# Fitting an antibody to the strands and tail of ThiS

The sulfur carrier protein ThiS from Shewanella poses a mixed chemical problem. A binder at this site must cover nonpolar side chains, satisfy exposed backbone groups and accommodate nearby acids, all beside a C-terminal tail with little side chain to grip.

Target sequence: MITIEFNGSAENLDSNANLLQLIELKNLNPKSLALVLNDQVVPRSRWAQIECQQSDKIDIFSAVAGG

Starting antibody Fv: VH: QVQLVQSGAEVKKPGSSVKVSCKASGGSLIYFGISWVRQAPGQGLEWMGWIATVFGTTNYAQKFQGRVIITADESSNTAYMELNSLKSEDTAVYYCAKDNNFYLVLSPKPPEHGLDIWGQGTMVTVSS VL: DIVLTQTPLSLPVSLGDQASISCRSSQSALHSDGNTYFHWYLQKPGQSPKLLIYKVSNRASGVPDRFSGSGSGTDFTLKISRVEAEDLGVYFCSQLSSSGSITFGAGTKLELK

Computed backbone of the complex, before any changes:
């Protein structure tokens, strides 16, 4: 069990959860999102390969415009 | 609090190019977009395009498609607008502005949409 | 292309007057996501524009409650209940299209009689 900061709020996760699993736990569609881990943009192709760590700061964005 | 500081005024000849910088402080360009808007003397506002670094995307107004290049450098926290093949009618003040055109998912605080913070403007004069 | 038509182009007032500025869009401002991304800006002489109202009727941070916005579809209005000297300048309406383009109106100059 680890604690992360998800979009400014503390969240508890299983210690082996990866970024894609976090997105799926939140019932989000990964195709429309951008993710920042510890102030670094992480491309979608790497989300399944990166495990969440204690105290990670994770910010997930969606766009308003369909441009 | 986010602030946007632009590069200084430029005088250019027709046919040349200009590249205006927009340095952000008080926040990282990862977390917001940058729109570029120009204003010819005595005229209204004209949107040129925007960049969202977190999505890796740009969107250009049709009028400027093919002449404008908007980029961002995350390491220097600076956005750039380059306008090529300058004409006298490109004489204007060029603004960068913080564009809240995306949001944190599942956040209880919705963003203030629109262009909420503007740079001081950069005068570009195109004359022979 | 979207065209925003502001009326009037010039609005002479006395301090304390109520002021009303119209903006009409050539296309519905209803975005494909169900929101209306229609905004108002004020540009004072020698200054950069400043956001006043976003999404039709929401006041930006620090904007006094004498400013209000309303409208839907193609017709939008900005009202100032009691004009103060700091409110003088040029007001622009703005619309975000579903394709992600931003359009501005030509502006309305609010000025003293």

Residues are numbered sequentially along each chain. All structures and binding effects here are computed and would need testing at the bench.

In the starting model, heavy-chain Asn101, Tyr103 and Val105 in CDR-H3 form backbone hydrogen bonds with target Val64, Ser62 and Ile60, respectively. All three heavy-chain CDRs gather around target Phe61. Each trial modifies the reference, meaning the best design so far, and mutations carry forward only when they improve on it.

## Trial 1: heavy-chain Y31D/Y103R

Y31D/Y103R is predicted to impair binding severely. In the reference, heavy-chain Tyr31 in CDR-H1 lies against target Val36, Asp59 and Phe61 and hydrogen-bonds to Asp39 and Asp59. Heavy-chain Tyr103 rests against target Ser62 and Val64.

The variant cannot be placed reliably, so its contacts are unknown. Repulsion between the new aspartate and the target acids is plausible, but either mutation could be responsible.

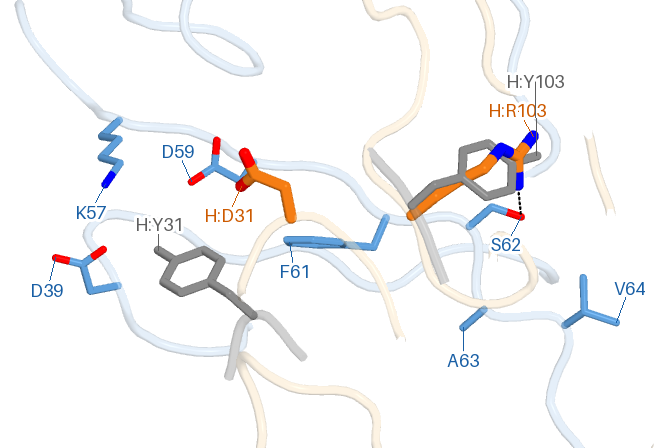
Heavy-chain Y31D/Y103R, with old side chains in gray, new ones in orange and target residues, including Asp39, Asp59, Ser62 and Val64, in blue. Throughout, dashed lines are the polar contacts of just the one model drawn; some don't hold up in repeat predictions, and the text doesn't count them.

## Trial 2: light-chain S99T

S99T leaves predicted binding about the same and is not kept. Light-chain Ser99 in CDR-L3 has no consistent target contact, and threonine only grazes target Gly66. The added methyl group seems too peripheral to matter.

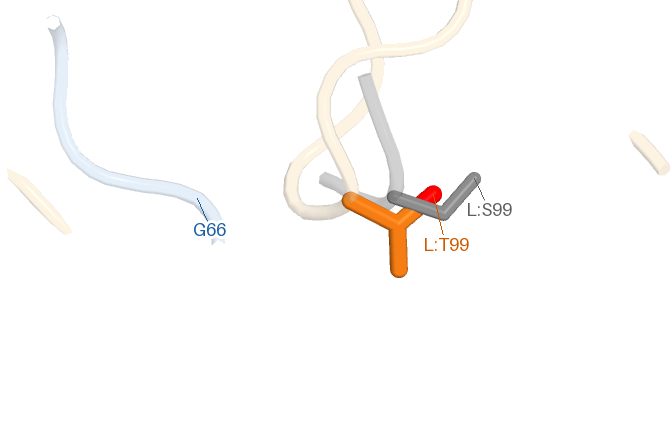
Light-chain S99T with target Gly66.

## Trial 3: heavy-chain Y31E/N101D

Y31E/N101D underperforms by a wide margin in silico. It removes the heavy-chain Tyr31 ring from beside target Phe61 and puts a charge on heavy-chain residue 101, whose backbone pairs with target Val64 in the reference. No dependable complex emerges. Two added carboxylates may be costly to accommodate at a site that already holds acids, though their effects are not separated.

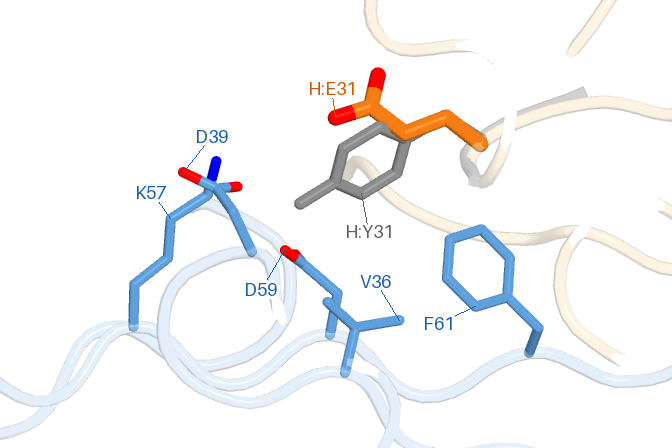
Heavy-chain Y31E overlaid on the reference pose, with target Val36, Asp39, Asp59 and Phe61.

## Trial 4: heavy-chain V105Y

V105Y is predicted to diminish binding. Heavy-chain Val105 nestles among target Leu28, Ile60 and Ser62, while its backbone bonds to target Asn7 and Ile60. The variant's placement is uncertain, but tyrosine is probably too large to fit without disturbing those bonds.

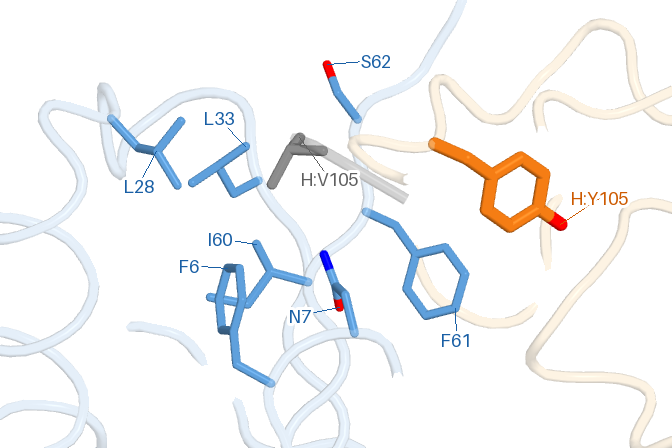
Heavy-chain V105Y overlaid on the reference pose, with target Asn7, Leu28, Ile60 and Ser62.

## Trial 5: heavy-chain Y31V / light-chain G100E

Y31V/G100E underperforms the reference in silico. Valine cannot reproduce the hydrogen bonds from the heavy-chain Tyr31 side chain to target Asp39 and Asp59. Glutamate adds bulk and charge in CDR-L3, where light-chain Gly100 only brushes target Ala65. The new contacts are unresolved, and the loss cannot be assigned to either change.

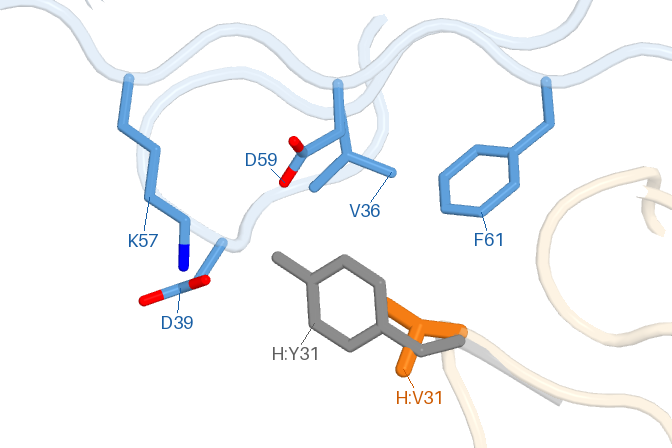
Heavy-chain Y31V with target Val36, Asp39, Asp59 and Phe61.

## Trial 6: heavy-chain F55Y/L104I

Together, F55Y/L104I are predicted to impair binding. Heavy-chain Phe55 in CDR-H2 sits among target Leu33, Ala34, Phe61, Ser62 and Ala63, while heavy-chain Leu104 meets target Asn7, Asp59 and Phe61. The variant has no trustworthy bound structure. A hydroxyl may be unwelcome in the largely nonpolar patch, or isoleucine's branching may crowd the paired backbones.

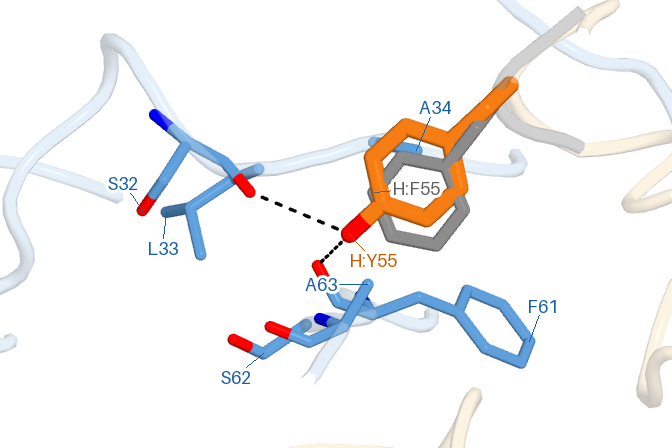
Heavy-chain F55Y with target Leu33, Ala34, Phe61 and Ala63.

## Trial 7: light-chain G100L

G100L performs on a par with the reference in silico and is set aside. Glycine's faint contact with target Ala65 gives way to leucine resting against target Val64, and light-chain Asp33 now meets target Ala65. These added contacts bring no evident benefit.

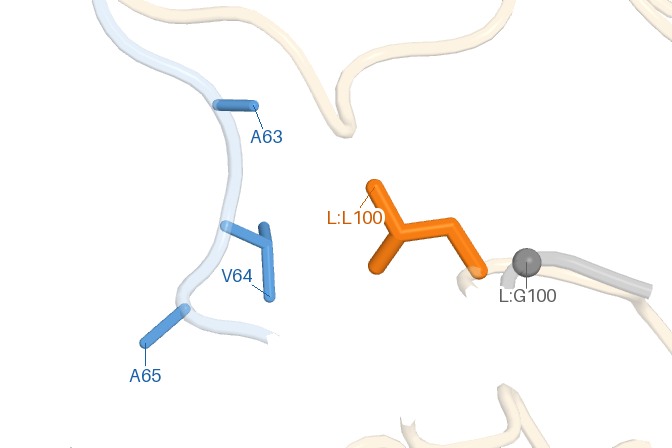
Light-chain G100L with target Ala63, Val64 and Ala65.

## Trial 8: heavy-chain L104Q

With L104Q, predicted binding is essentially unchanged, so leucine stays. Glutamine preserves the contacts with target Asn7 and Phe61 and turns simple contact with target Asp59 into a hydrogen bond. The position tolerates a polar group, although the new bond may only repay the cost of stripping water from it.

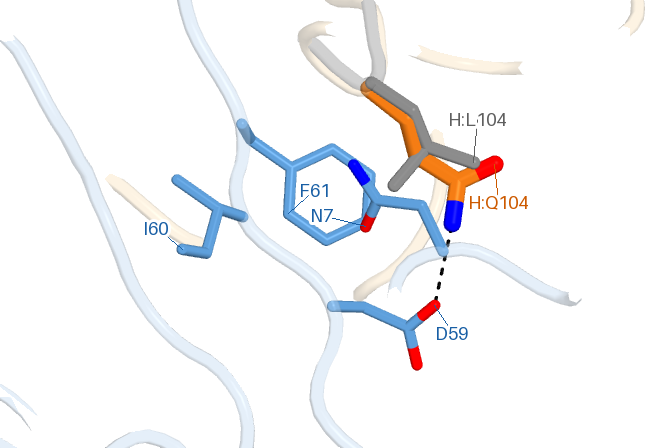
Heavy-chain L104Q with target Asn7, Asp59 and Phe61.

## Trial 9: heavy-chain F55Y / light-chain G100I

F55Y/G100I is predicted to diminish binding. It alters the ring beside target Leu33 and Phe61 and the glycine near target Ala65, leaving the binding geometry uncertain. Both variants containing F55Y fare poorly, whereas leucine is tolerated at light-chain position 100. Suspicion therefore falls on the tyrosine hydroxyl, without proof.

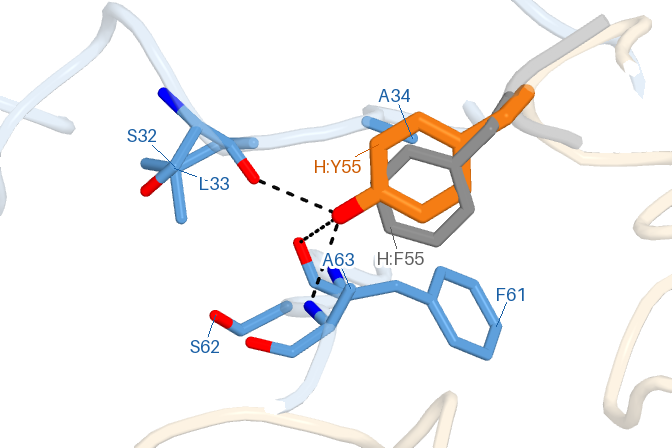
Heavy-chain F55Y with target Ser32, Leu33, Ala34 and Phe61.

## Trial 10: light-chain D33I

D33I makes little difference in silico and is not retained. Light-chain Asp33 in CDR-L1 scarcely reaches target Val64, whereas isoleucine settles against it. As with G100L, more hydrocarbon around this valine appears to add little.

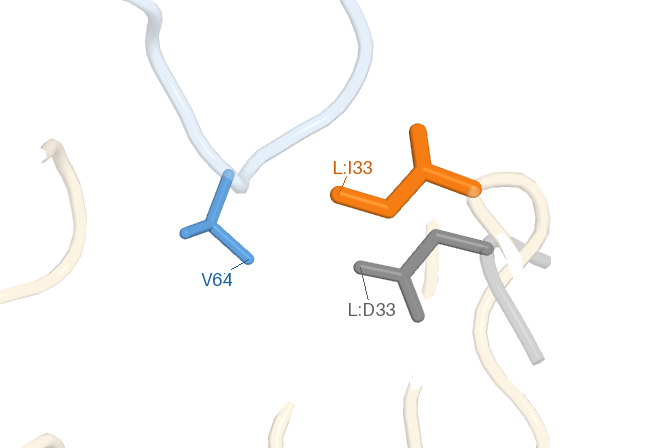
Light-chain D33I with target Val64.

## Trial 11: heavy-chain Y31D

On its own, Y31D is predicted to impair binding. It removes the ring covering target Val36 and Phe61 and replaces a hydrogen-bond partner of target Asp39 and Asp59 with another acid. Lost packing and charge repulsion are both reasonable explanations, but the complex is too uncertain to distinguish them. The larger loss in trial 1 suggests that Y103R does further harm there.

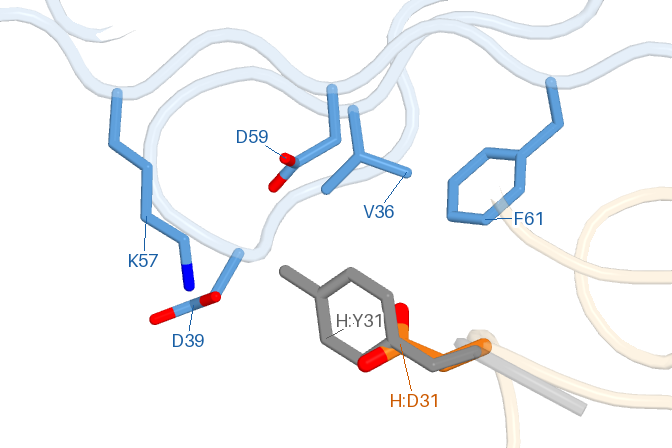
Heavy-chain Y31D overlaid on the reference pose, with target Val36, Asp39, Asp59 and Phe61.

## Trial 12: heavy-chain Y103E/L106G

In silico, Y103E/L106G underperforms. Heavy-chain Tyr103 normally covers target Ser62 and Val64, and heavy-chain Leu106 leans on target Phe6 and Lys26. No reliable arrangement is found for the variant. Both mutations remove nonpolar surface, and glycine may also loosen CDR-H3.

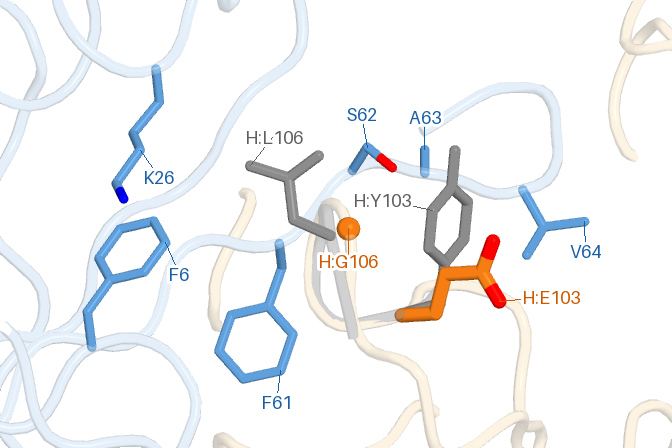
Heavy-chain Y103E/L106G with target Phe6, Lys26, Ser62 and Val64.

## Trial 13: heavy-chain F55V/Y103L

F55V/Y103L is predicted to diminish binding, and the starting design remains the reference. The rings that meet target Phe61 and Val64, respectively, become smaller aliphatic groups whose contacts cannot be established. Nonpolar character alone appears insufficient at one or both positions, so size or flatness may matter.

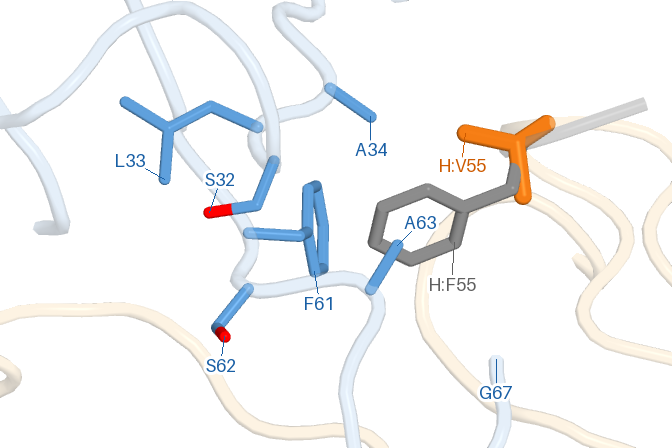
Heavy-chain F55V with target Leu33, Ala34, Phe61 and Ala63.

## Trial 14: heavy-chain Y31E/L104R

Y31E/L104R is predicted to boost binding, and both mutations enter the reference. Heavy-chain Arg104 keeps leucine's contacts with target Asn7 and Phe61 and forms a salt bridge with target Asp59. Heavy-chain Val105 also gains contact with target Phe61. Heavy-chain Glu31 loses tyrosine's hydrogen bonds and only skims that same ring.

Arginine is the likelier source of the gain, since its hydrocarbon stem can pack like leucine while its charged tip pairs with the acid. It may also offset the negative charge of Y31E, which belongs to a much poorer variant in trial 3. Neither mutation is tested alone, so this remains an inference.

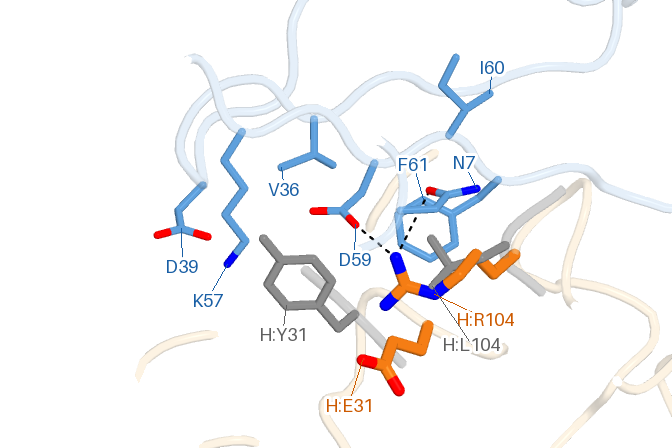
Heavy-chain Y31E/L104R with target Asn7, Asp39, Asp59 and Phe61.

## Trial 15: light-chain G100S

G100S outperforms the updated reference in silico and is carried forward. Light-chain Gly100 makes only glancing contact with target Gly66, whereas serine sits against it and hydrogen-bonds to its backbone. Elsewhere, heavy-chain Phe55 reaches target Ser32, heavy-chain Glu112 meets target Val64, and heavy-chain His113 bonds to the backbone of target Ala65.

A small hydroxyl side chain plausibly suits a tail that offers mostly backbone. The larger replacements at this position come from a different reference, so the comparison with them is indirect.

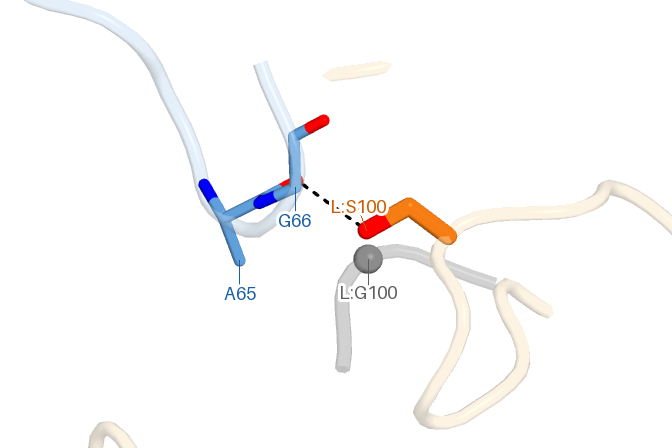
Light-chain G100S with target Ala65 and Gly66.

## The resulting design

The best design combines heavy-chain Y31E/L104R with light-chain G100S. It is predicted to improve binding greatly over the start, with moderate confidence in the modelled interface.

Final sequence: VH: QVQLVQSGAEVKKPGSSVKVSCKASGGSLIEFGISWVRQAPGQGLEWMGWIATVFGTTNYAQKFQGRVIITADESSNTAYMELNSLKSEDTAVYYCAKDNNFYRVLSPKPPEHGLDIWGQGTMVTVSS VL: DIVLTQTPLSLPVSLGDQASISCRSSQSALHSDGNTYFHWYLQKPGQSPKLLIYKVSNRASGVPDRFSGSGSGTDFTLKISRVEAEDLGVYFCSQLSSSSSITFGAGTKLELK

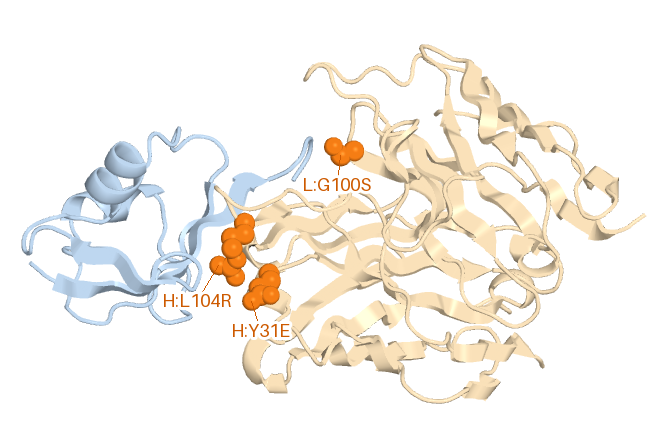
The whole complex, with ThiS in pale blue, the antibody in pale orange and the side chains changed from the start as orange spheres.

## What ThiS wants from a binder

The predictions favor a CDR-H3 backbone paired with target Ile60, Ser62 and Val64, supported by closely fitting side chains. On the heavy chain, these are compact Val105, nonpolar Leu106 and the aromatic Phe55 and Tyr103, although only Val105 is probed alone.

They also favor polar groups with specific partners: a long cationic side chain at heavy-chain position 104 for target Asp59, seen here together with heavy-chain Glu31, and a small hydrogen-bonding residue at light-chain position 100 for the backbone of target Gly66.

They argue against a bulky ring at heavy-chain position 105 and against an acid at heavy-chain position 31 without a compensating change. More tentatively, they disfavor shrinking heavy-chain Phe55 or adding a hydroxyl to it. Extra hydrophobic contact from the light chain to target Val64 is tolerated but brings no predicted gain.